Student: The target is the HTH-type transcriptional regulator hpr from Salisediminibacterium, possibly just one domain of it: MNREYEQHILLNHIRAASKTVDDDWQRNAKSIGLTAAEQHILWIVHSYESLSVTDIADIGLWDRSTVMQVLKRMQGKDLIEMQKDHYDRRRSFVYLTDAGKQKRVESSQFEFEMYTFMKKYFEDKKELLEGMNDFFKAANTHFHGKSFINWLEHSKESDMFKDKKE

The starting design is an 80-residue minibinder: SAVLAEFDRMAAELERLLGAMQQAVRDGDDDRLEALKSEAFTAQKRSNRSLWKHRGLLKTPAGARLHRAVYESQRFALHN

A model of the two together, with the target as the first chain:
């Protein structure tokens, strides 16, 4: 009874918070001259150094034709290069060029308003943050399967979330 | 060449990791699978850097072997 109303409230909070996150991503992409999709592909490929077109589509939750259209634009901007497998064209890999790597670094320097808020809000609420991540992991696994979650977990093992100053 | 030998060593490593991940799935050993996926991720990144650096050698048998090993191990880890 009250539980159904509380779940309804949570869904509306998710919708409103998602808009804030989307706005942060759009501002970041605009600030570096990219579309949101182009920006996302830079981050996806960076995490793995290289990925096949098929895996980029699976991780990004896009169909292959959409990914190919975005990749063609990025190639025209000298952000990526594709290496075709002469024995099996399904195994075409995508790499960032030096320009693409630079754009990814520029993207990483953007200060996200939601991230800044969350960093302060969760400073002394680590169990709450873990609980929220557990819920969203369960929901995203249910709706999107393992490939998105597996990419996300490998992202926290990559250098993009670590201080690189030496 | 030393690069082609390196490609073969890297491919053999990824082929071994793929086999081990496949066995962990068959055994239902989730902890071992996660550890192997992490090890494969590191090996895949190293292999991708070498393939990029030496991309003129992708058409060689060793280059094609390493390219295939990266592809197959990435797909398996991503979907399991």
């Amino acid at each position: 009874m009250n539980r159904e109303y509380e779940q309804h409230i949570l869904l509306n909070h998710i919708r409103a918070a998602s808009k804030t996150v989307d706005d942060d991503w759009q501002r970041n992409a605009k600030s570096i001259g990219l579309t949101a999709a182009e920006q996302h592909i830079l981050w996806i490929v960076h995490s793995y150094e290289s990925l096949s077109v098929t895996d980029i589509a699976d991780i990004g939750l896009w169909d292959r034709s959409t990914v190919m259209q975005v990749l063609k634009r990025m190639q025209g901007k000298d952000l990526i290069e594709m290496q075709k497998d002469h024995y099996d064209r399904r195994r075409s890999f995508v790499y960032l060029t030096d320009a693409g790597k630079q754009k990814r670094v520029e993207s990483s320097q953007f200060e996200f308003e939601m991230y800044t808020f969350m960093k302060k809000y969760f400073e002394d609420k680590k169990e709450l943050l873990e609980g929220m991540n557990d819920f969203f992991k369960a929901a995203n696994t249910h709706f999107h399967g393992k490939s998105f979650i597996n990419w996300l977990e490998h992202s926290k093992e990559s250098d993009m979330f670590k201080d690189k100053k030496e | 060449s030393a690069v082609l030998a390196e490609f073969d060593r890297m491919a053999a490593e990824l082929e071994r990791l793929l086999g081990a991940m496949q066995q962990a799935v068959r055994d239902g050993d989730d902890d071992r699978l996660e550890a192997l996926k992490s090890e494969a991720f590191t090996a895949q990144k190293r292999s991708n850097r070498s393939l990029w650096k030496h991309r003129g050698l992708l058409k060689t048998p060793a280059g094609a072997r390493l390219h295939r090993a990266v592809y197959e191990s990435q797909r398996f880890a991503l979907h399991n």

How does it sit?

Tutor: The structures and outcomes here are model predictions, all untested by experiment. The binder uses its second and third helices. On the second, Phe41 rests against the target's Ser47, Tyr48 and His154, and Arg49 forms a salt bridge with target Glu49. The third runs from the target's Tyr87 and Arg91 to its Asp55, Ile59 and Trp151.

Student: Would mutating the binder's arginine 49 to lysine and leucine 58 to phenylalanine be expected to raise or lower binding?

Tutor: Neither; predicted binding stays about level, so we keep the starting design. Lysine still touches target Glu49 but loses the salt bridge. Phenylalanine only grazes target Gln83, which leucine packed against.

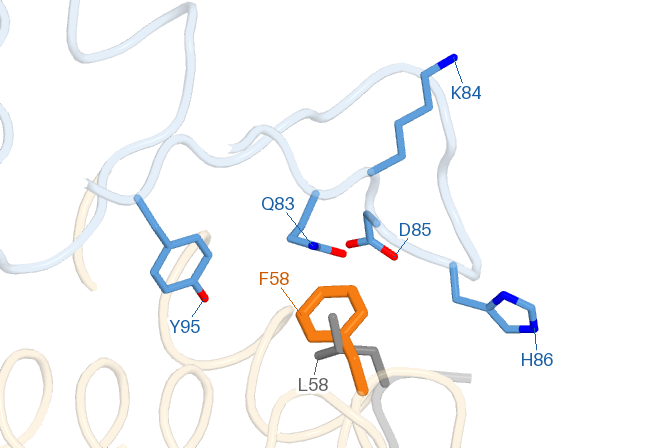
Leucine 58 to phenylalanine near target Gln83 and Tyr95, with the old side chain gray, the new one orange and target residues blue. Each close-up shows one of several predicted models, with close polar atoms joined by dashes; the text counts only contacts that most of the models share.

Student: If built, would arginine 49 to phenylalanine beat the starting design?

Tutor: Probably not; it should fall far short, with no reliable bound structure predicted. Since lysine was tolerated, target Glu49 seems to favor a positive, flexible neighbor over a neutral ring.

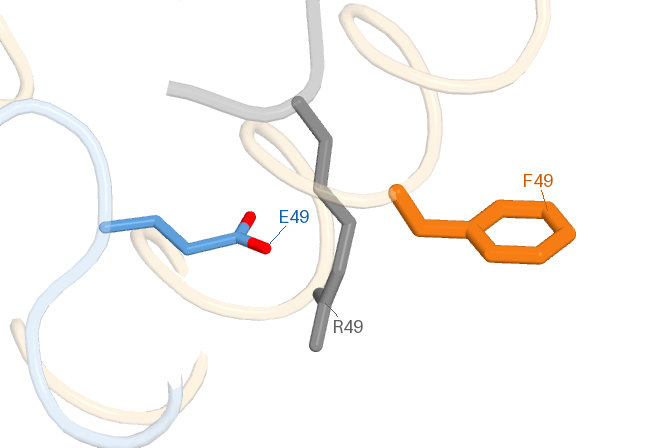
Arginine 49 to phenylalanine beside target Glu49.

Student: Does phenylalanine 41 to aspartate, with alanine 64 to leucine, strengthen predicted binding?

Tutor: No, predicted binding weakens greatly, and the placement becomes uncertain. Aspartate puts a charge where a ring met target Tyr48 and His154, while leucine adds bulk beside target Tyr87. Either could be responsible.

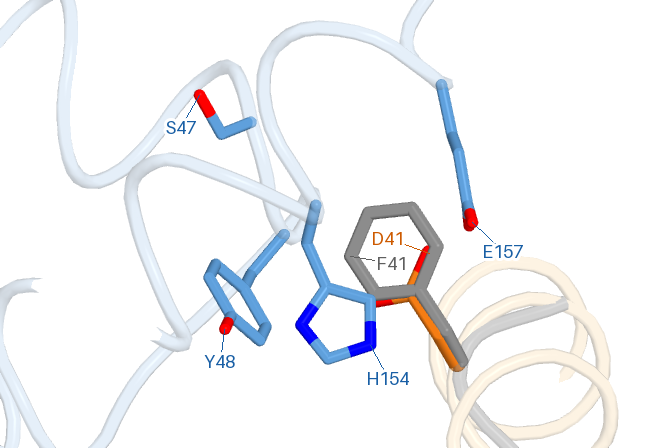
Phenylalanine 41 to aspartate, overlaid on the earlier pose near target Tyr48 and His154.

Student: Would alanine 64 to proline and arginine 68 to glutamine be expected to raise or lower binding?

Tutor: Raise it, the model predicts, making this mutant the best design so far. On the third helix, proline packs against target His86 as well as Tyr87. Glutamine hydrogen-bonds to target Arg91, where arginine had brought like charges together. Better packing and less repulsion may both help.

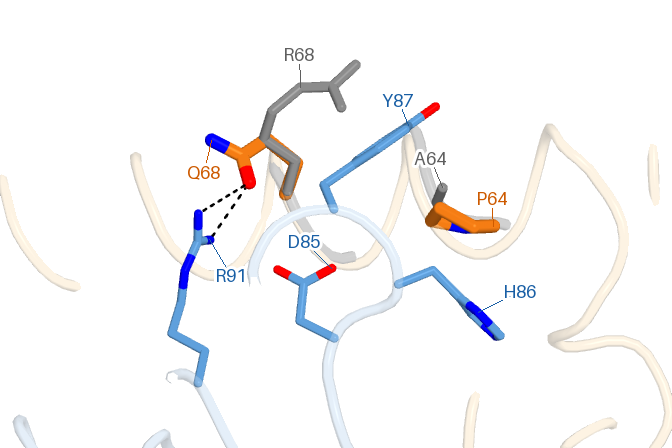
Arginine 68 to glutamine and alanine 64 to proline near target His86, Tyr87 and Arg91.

Student: Would a mutant changing lysine 59 to glutamate beat that design?

Tutor: Probably not; they'd be about even, so lysine stays. Either side chain only brushes target His86 from the binder's loop, which may be why reversing the charge matters little.

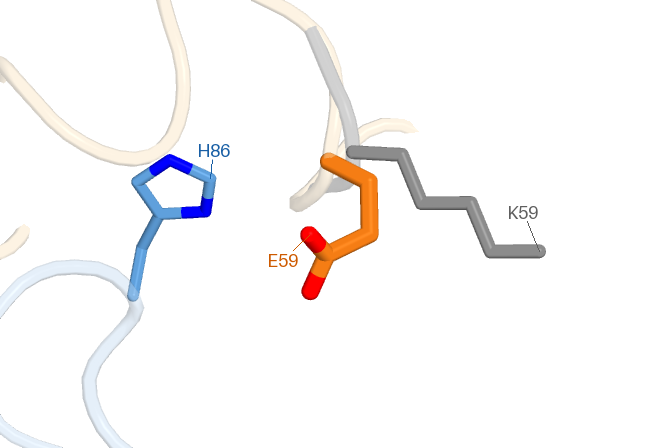
Lysine 59 to glutamate near target His86.

Student: Is arginine 55 to histidine, with leucine 78 to arginine, predicted to bring stronger binding?

Tutor: No, modelled binding drops sharply, without a dependable pose. Arg55 hardly reached target Glu81 and Gln83, whereas Leu78 nestled against target Asp55, Ile59 and Ser147. A long, charged side chain may fit that spot poorly, though the mutations aren't separated.

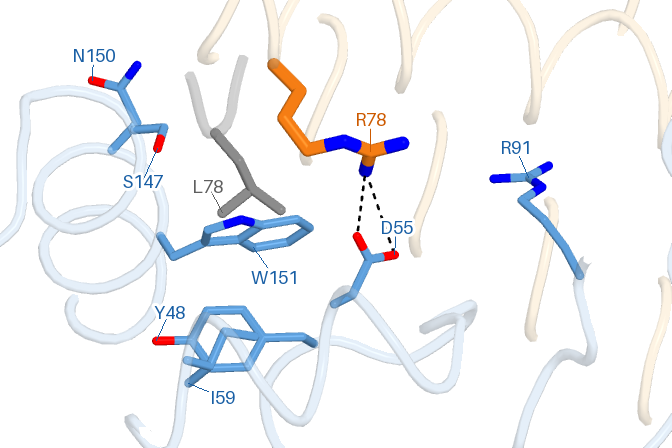
Leucine 78 to arginine among target Asp55, Ile59, Ser147 and Trp151.

Student: Which way would lysine 45 to histidine and arginine 49 to aspartate move predicted binding?

Tutor: Far down, most likely, and no convincing complex emerges. Lys45 lay along target Tyr48 and Glu49. Together the mutations strip positive charge from around that glutamate and add a negative one, plausibly repelling it.

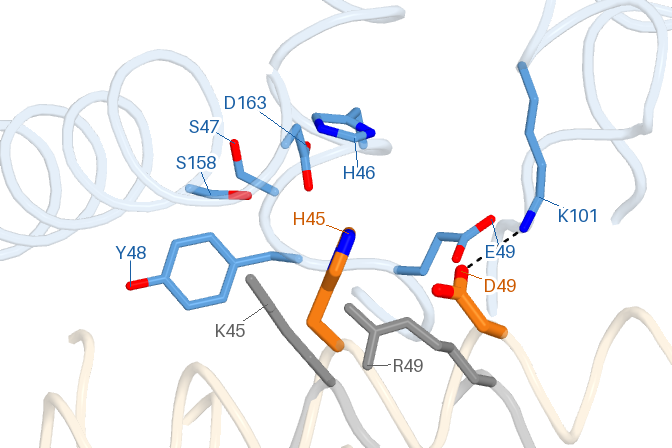
Lysine 45 to histidine and arginine 49 to aspartate near target Tyr48 and Glu49.

Student: If built, would phenylalanine 41 to alanine beat the best design so far?

Tutor: Probably not; it should trail badly, with no settled placement. A methyl group cannot cover the target's Ser47, Tyr48, His154 and Glu157 as the ring did. This lone mutation suggests Phe41 is an anchor.

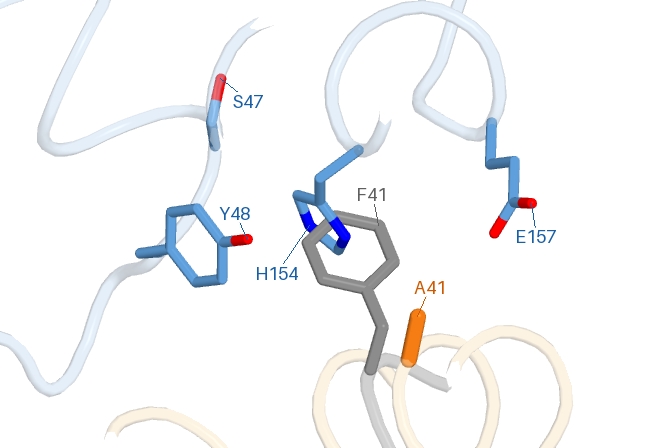
Phenylalanine 41 to alanine near target Ser47, Tyr48, His154 and Glu157.

Student: Does glutamine 74 to arginine strengthen modelled binding?

Tutor: No, predicted binding weakens. Arginine keeps the third helix's hydrogen bond to the backbone of target Ser50, and adds packing on target Tyr48 and Leu51 and a salt bridge to target Asp55. Those gains leave the decline unexplained.

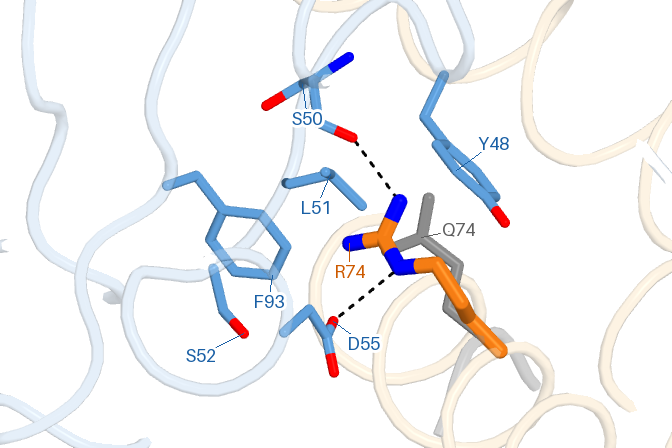
Glutamine 74 to arginine near target Tyr48, Ser50, Leu51 and Asp55.

Student: Would phenylalanine 41 to asparagine and histidine 67 to tryptophan be expected to raise or lower binding?

Tutor: Lower it steeply, by the prediction, leaving the pose unresolved. Losing the ring at 41 could suffice. His67 packed on target Phe93 and hydrogen-bonded to target Tyr95; tryptophan might crowd them, but its share is unknown.

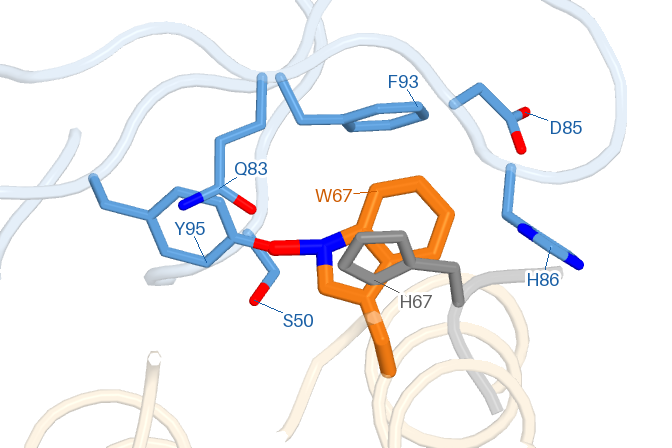
Histidine 67 to tryptophan near target Phe93 and Tyr95.

Student: Would a mutant with histidine 67 to glutamine and histidine 79 to asparagine outdo the best design so far?

Tutor: Most likely, yes, and it takes over that role. Gln67 preserves the contacts with target Phe93 and Tyr95. Asn79 hydrogen-bonds to target Ser147, where histidine engaged Asp58, and neighboring Leu78 gains packing on target Trp151. The amides may fit better, but neither earns the credit alone.

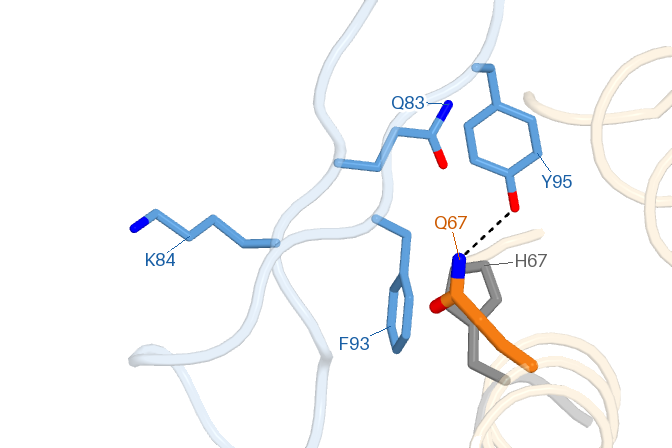
Histidine 67 to glutamine near target Phe93 and Tyr95.

Student: Is leucine 51 to alanine expected to bring stronger binding?

Tutor: Yes, stronger binding is predicted, so this mutation is kept too. Both side chains, on the second helix, merely skim target Tyr95. Elsewhere, the binder's Gln67 trades its hydrogen bond to Tyr95 for one to the backbone of target Lys84. Perhaps less bulk lets the binder settle differently.

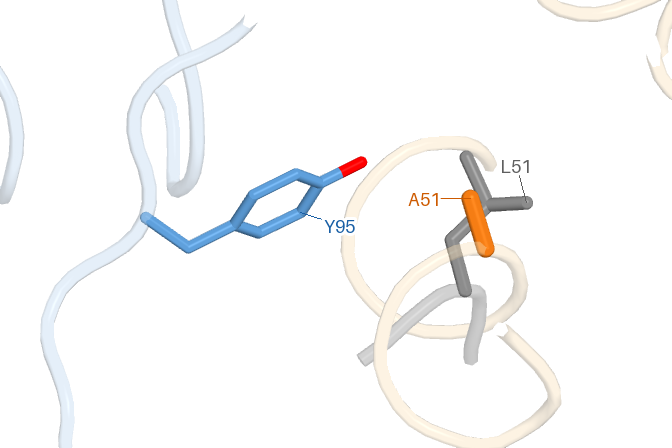
Leucine 51 to alanine near target Tyr95.

Student: Would glutamine 68 to phenylalanine and alanine 77 to serine be predicted to raise or lower binding?

Tutor: Lower it greatly, the model predicts, with no trustworthy pose. Phenylalanine cannot make glutamine's hydrogen bond to target Arg91. Ala77 bonded to target Asn150 through its backbone, which serine could also do, so suspicion leans toward position 68.

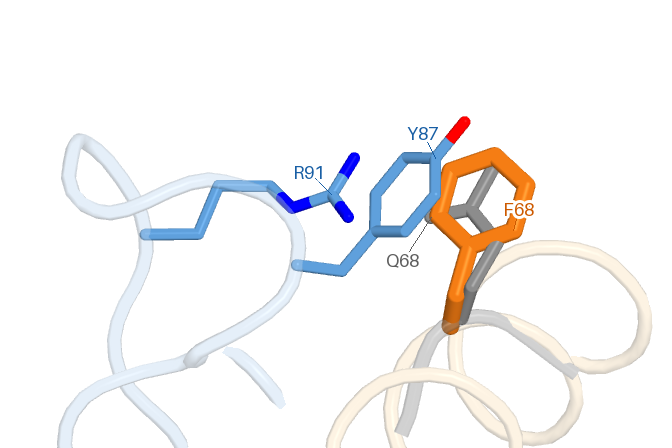
Glutamine 68 to phenylalanine, overlaid on the earlier pose near target Tyr87 and Arg91.

Student: If built, would phenylalanine 41 to isoleucine with leucine 58 to serine beat the best design so far?

Tutor: Probably not; it should fall far behind. Isoleucine loses target Ser47 and Tyr48 and scarcely reaches His154, while serine gives up leucine's packing on target Gln83. Hydrophobicity alone may not suffice at 41, though both losses could count.

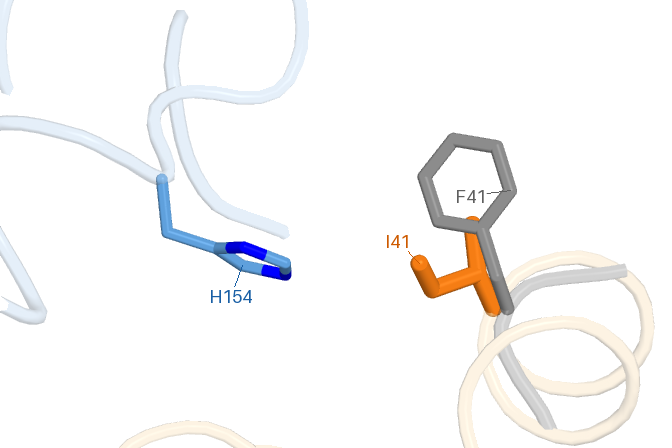
Phenylalanine 41 to isoleucine near target His154, with the old binder overlaid on the new pose.

Student: Does lysine 37 to glutamate, with lysine 45 to leucine, strengthen predicted binding?

Tutor: No, computed binding weakens severely, and the placement is again uncertain. Lys37 hydrogen-bonded to target Asn150, and Lys45 lay against target Tyr48 and Glu49. Removing positive charge beside this acidic surface may be the cost.

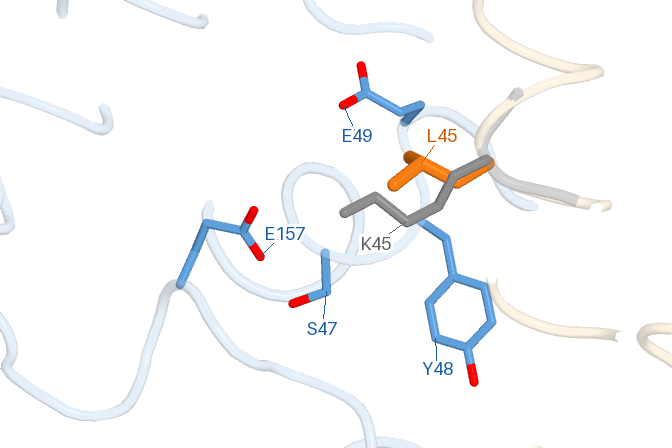
Lysine 45 to leucine, overlaid on the earlier pose near target Tyr48 and Glu49.

Student: Which design is best overall?

Tutor: The one carrying Ala51, Pro64, Gln67, Gln68 and Asn79, predicted to bind far better than the start, with a confidently modelled interface: SAVLAEFDRMAAELERLLGAMQQAVRDGDDDRLEALKSEAFTAQKRSNRSAWKHRGLLKTPAGPRLQQAVYESQRFALNN

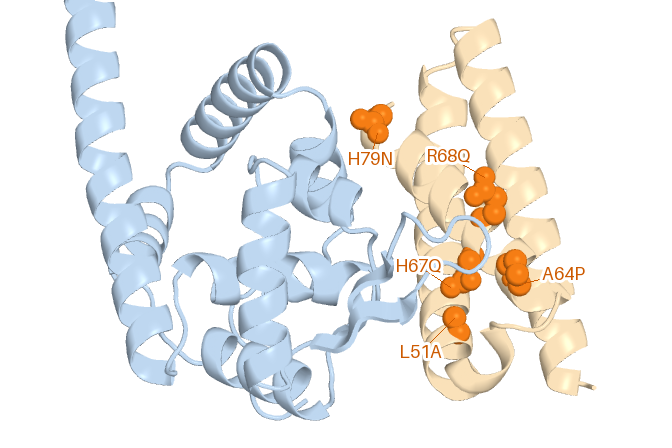
The final complex, with the target pale blue, the binder pale orange and changed side chains as orange spheres.

Student: What does this target want from a binder?

Tutor: The predictions favor an aromatic ring at binder position 41, against target Tyr48 and His154, and a positive side chain at 49, facing target Glu49. They also support keeping Lys37, Lys45 and Leu78, though those were only changed in pairs.

Along the third helix, they favor Pro64 against target His86 and Tyr87, and neutral hydrogen-bonding amides at 67, 68, 74 and 79, with only 74 examined alone. Alanine is preferred to leucine at 51, while 59 tolerates either charge.

They argue against shrinking Phe41, putting a ring or an acid at 49, and assuming that an extra salt bridge, like the one from Arg74, must help.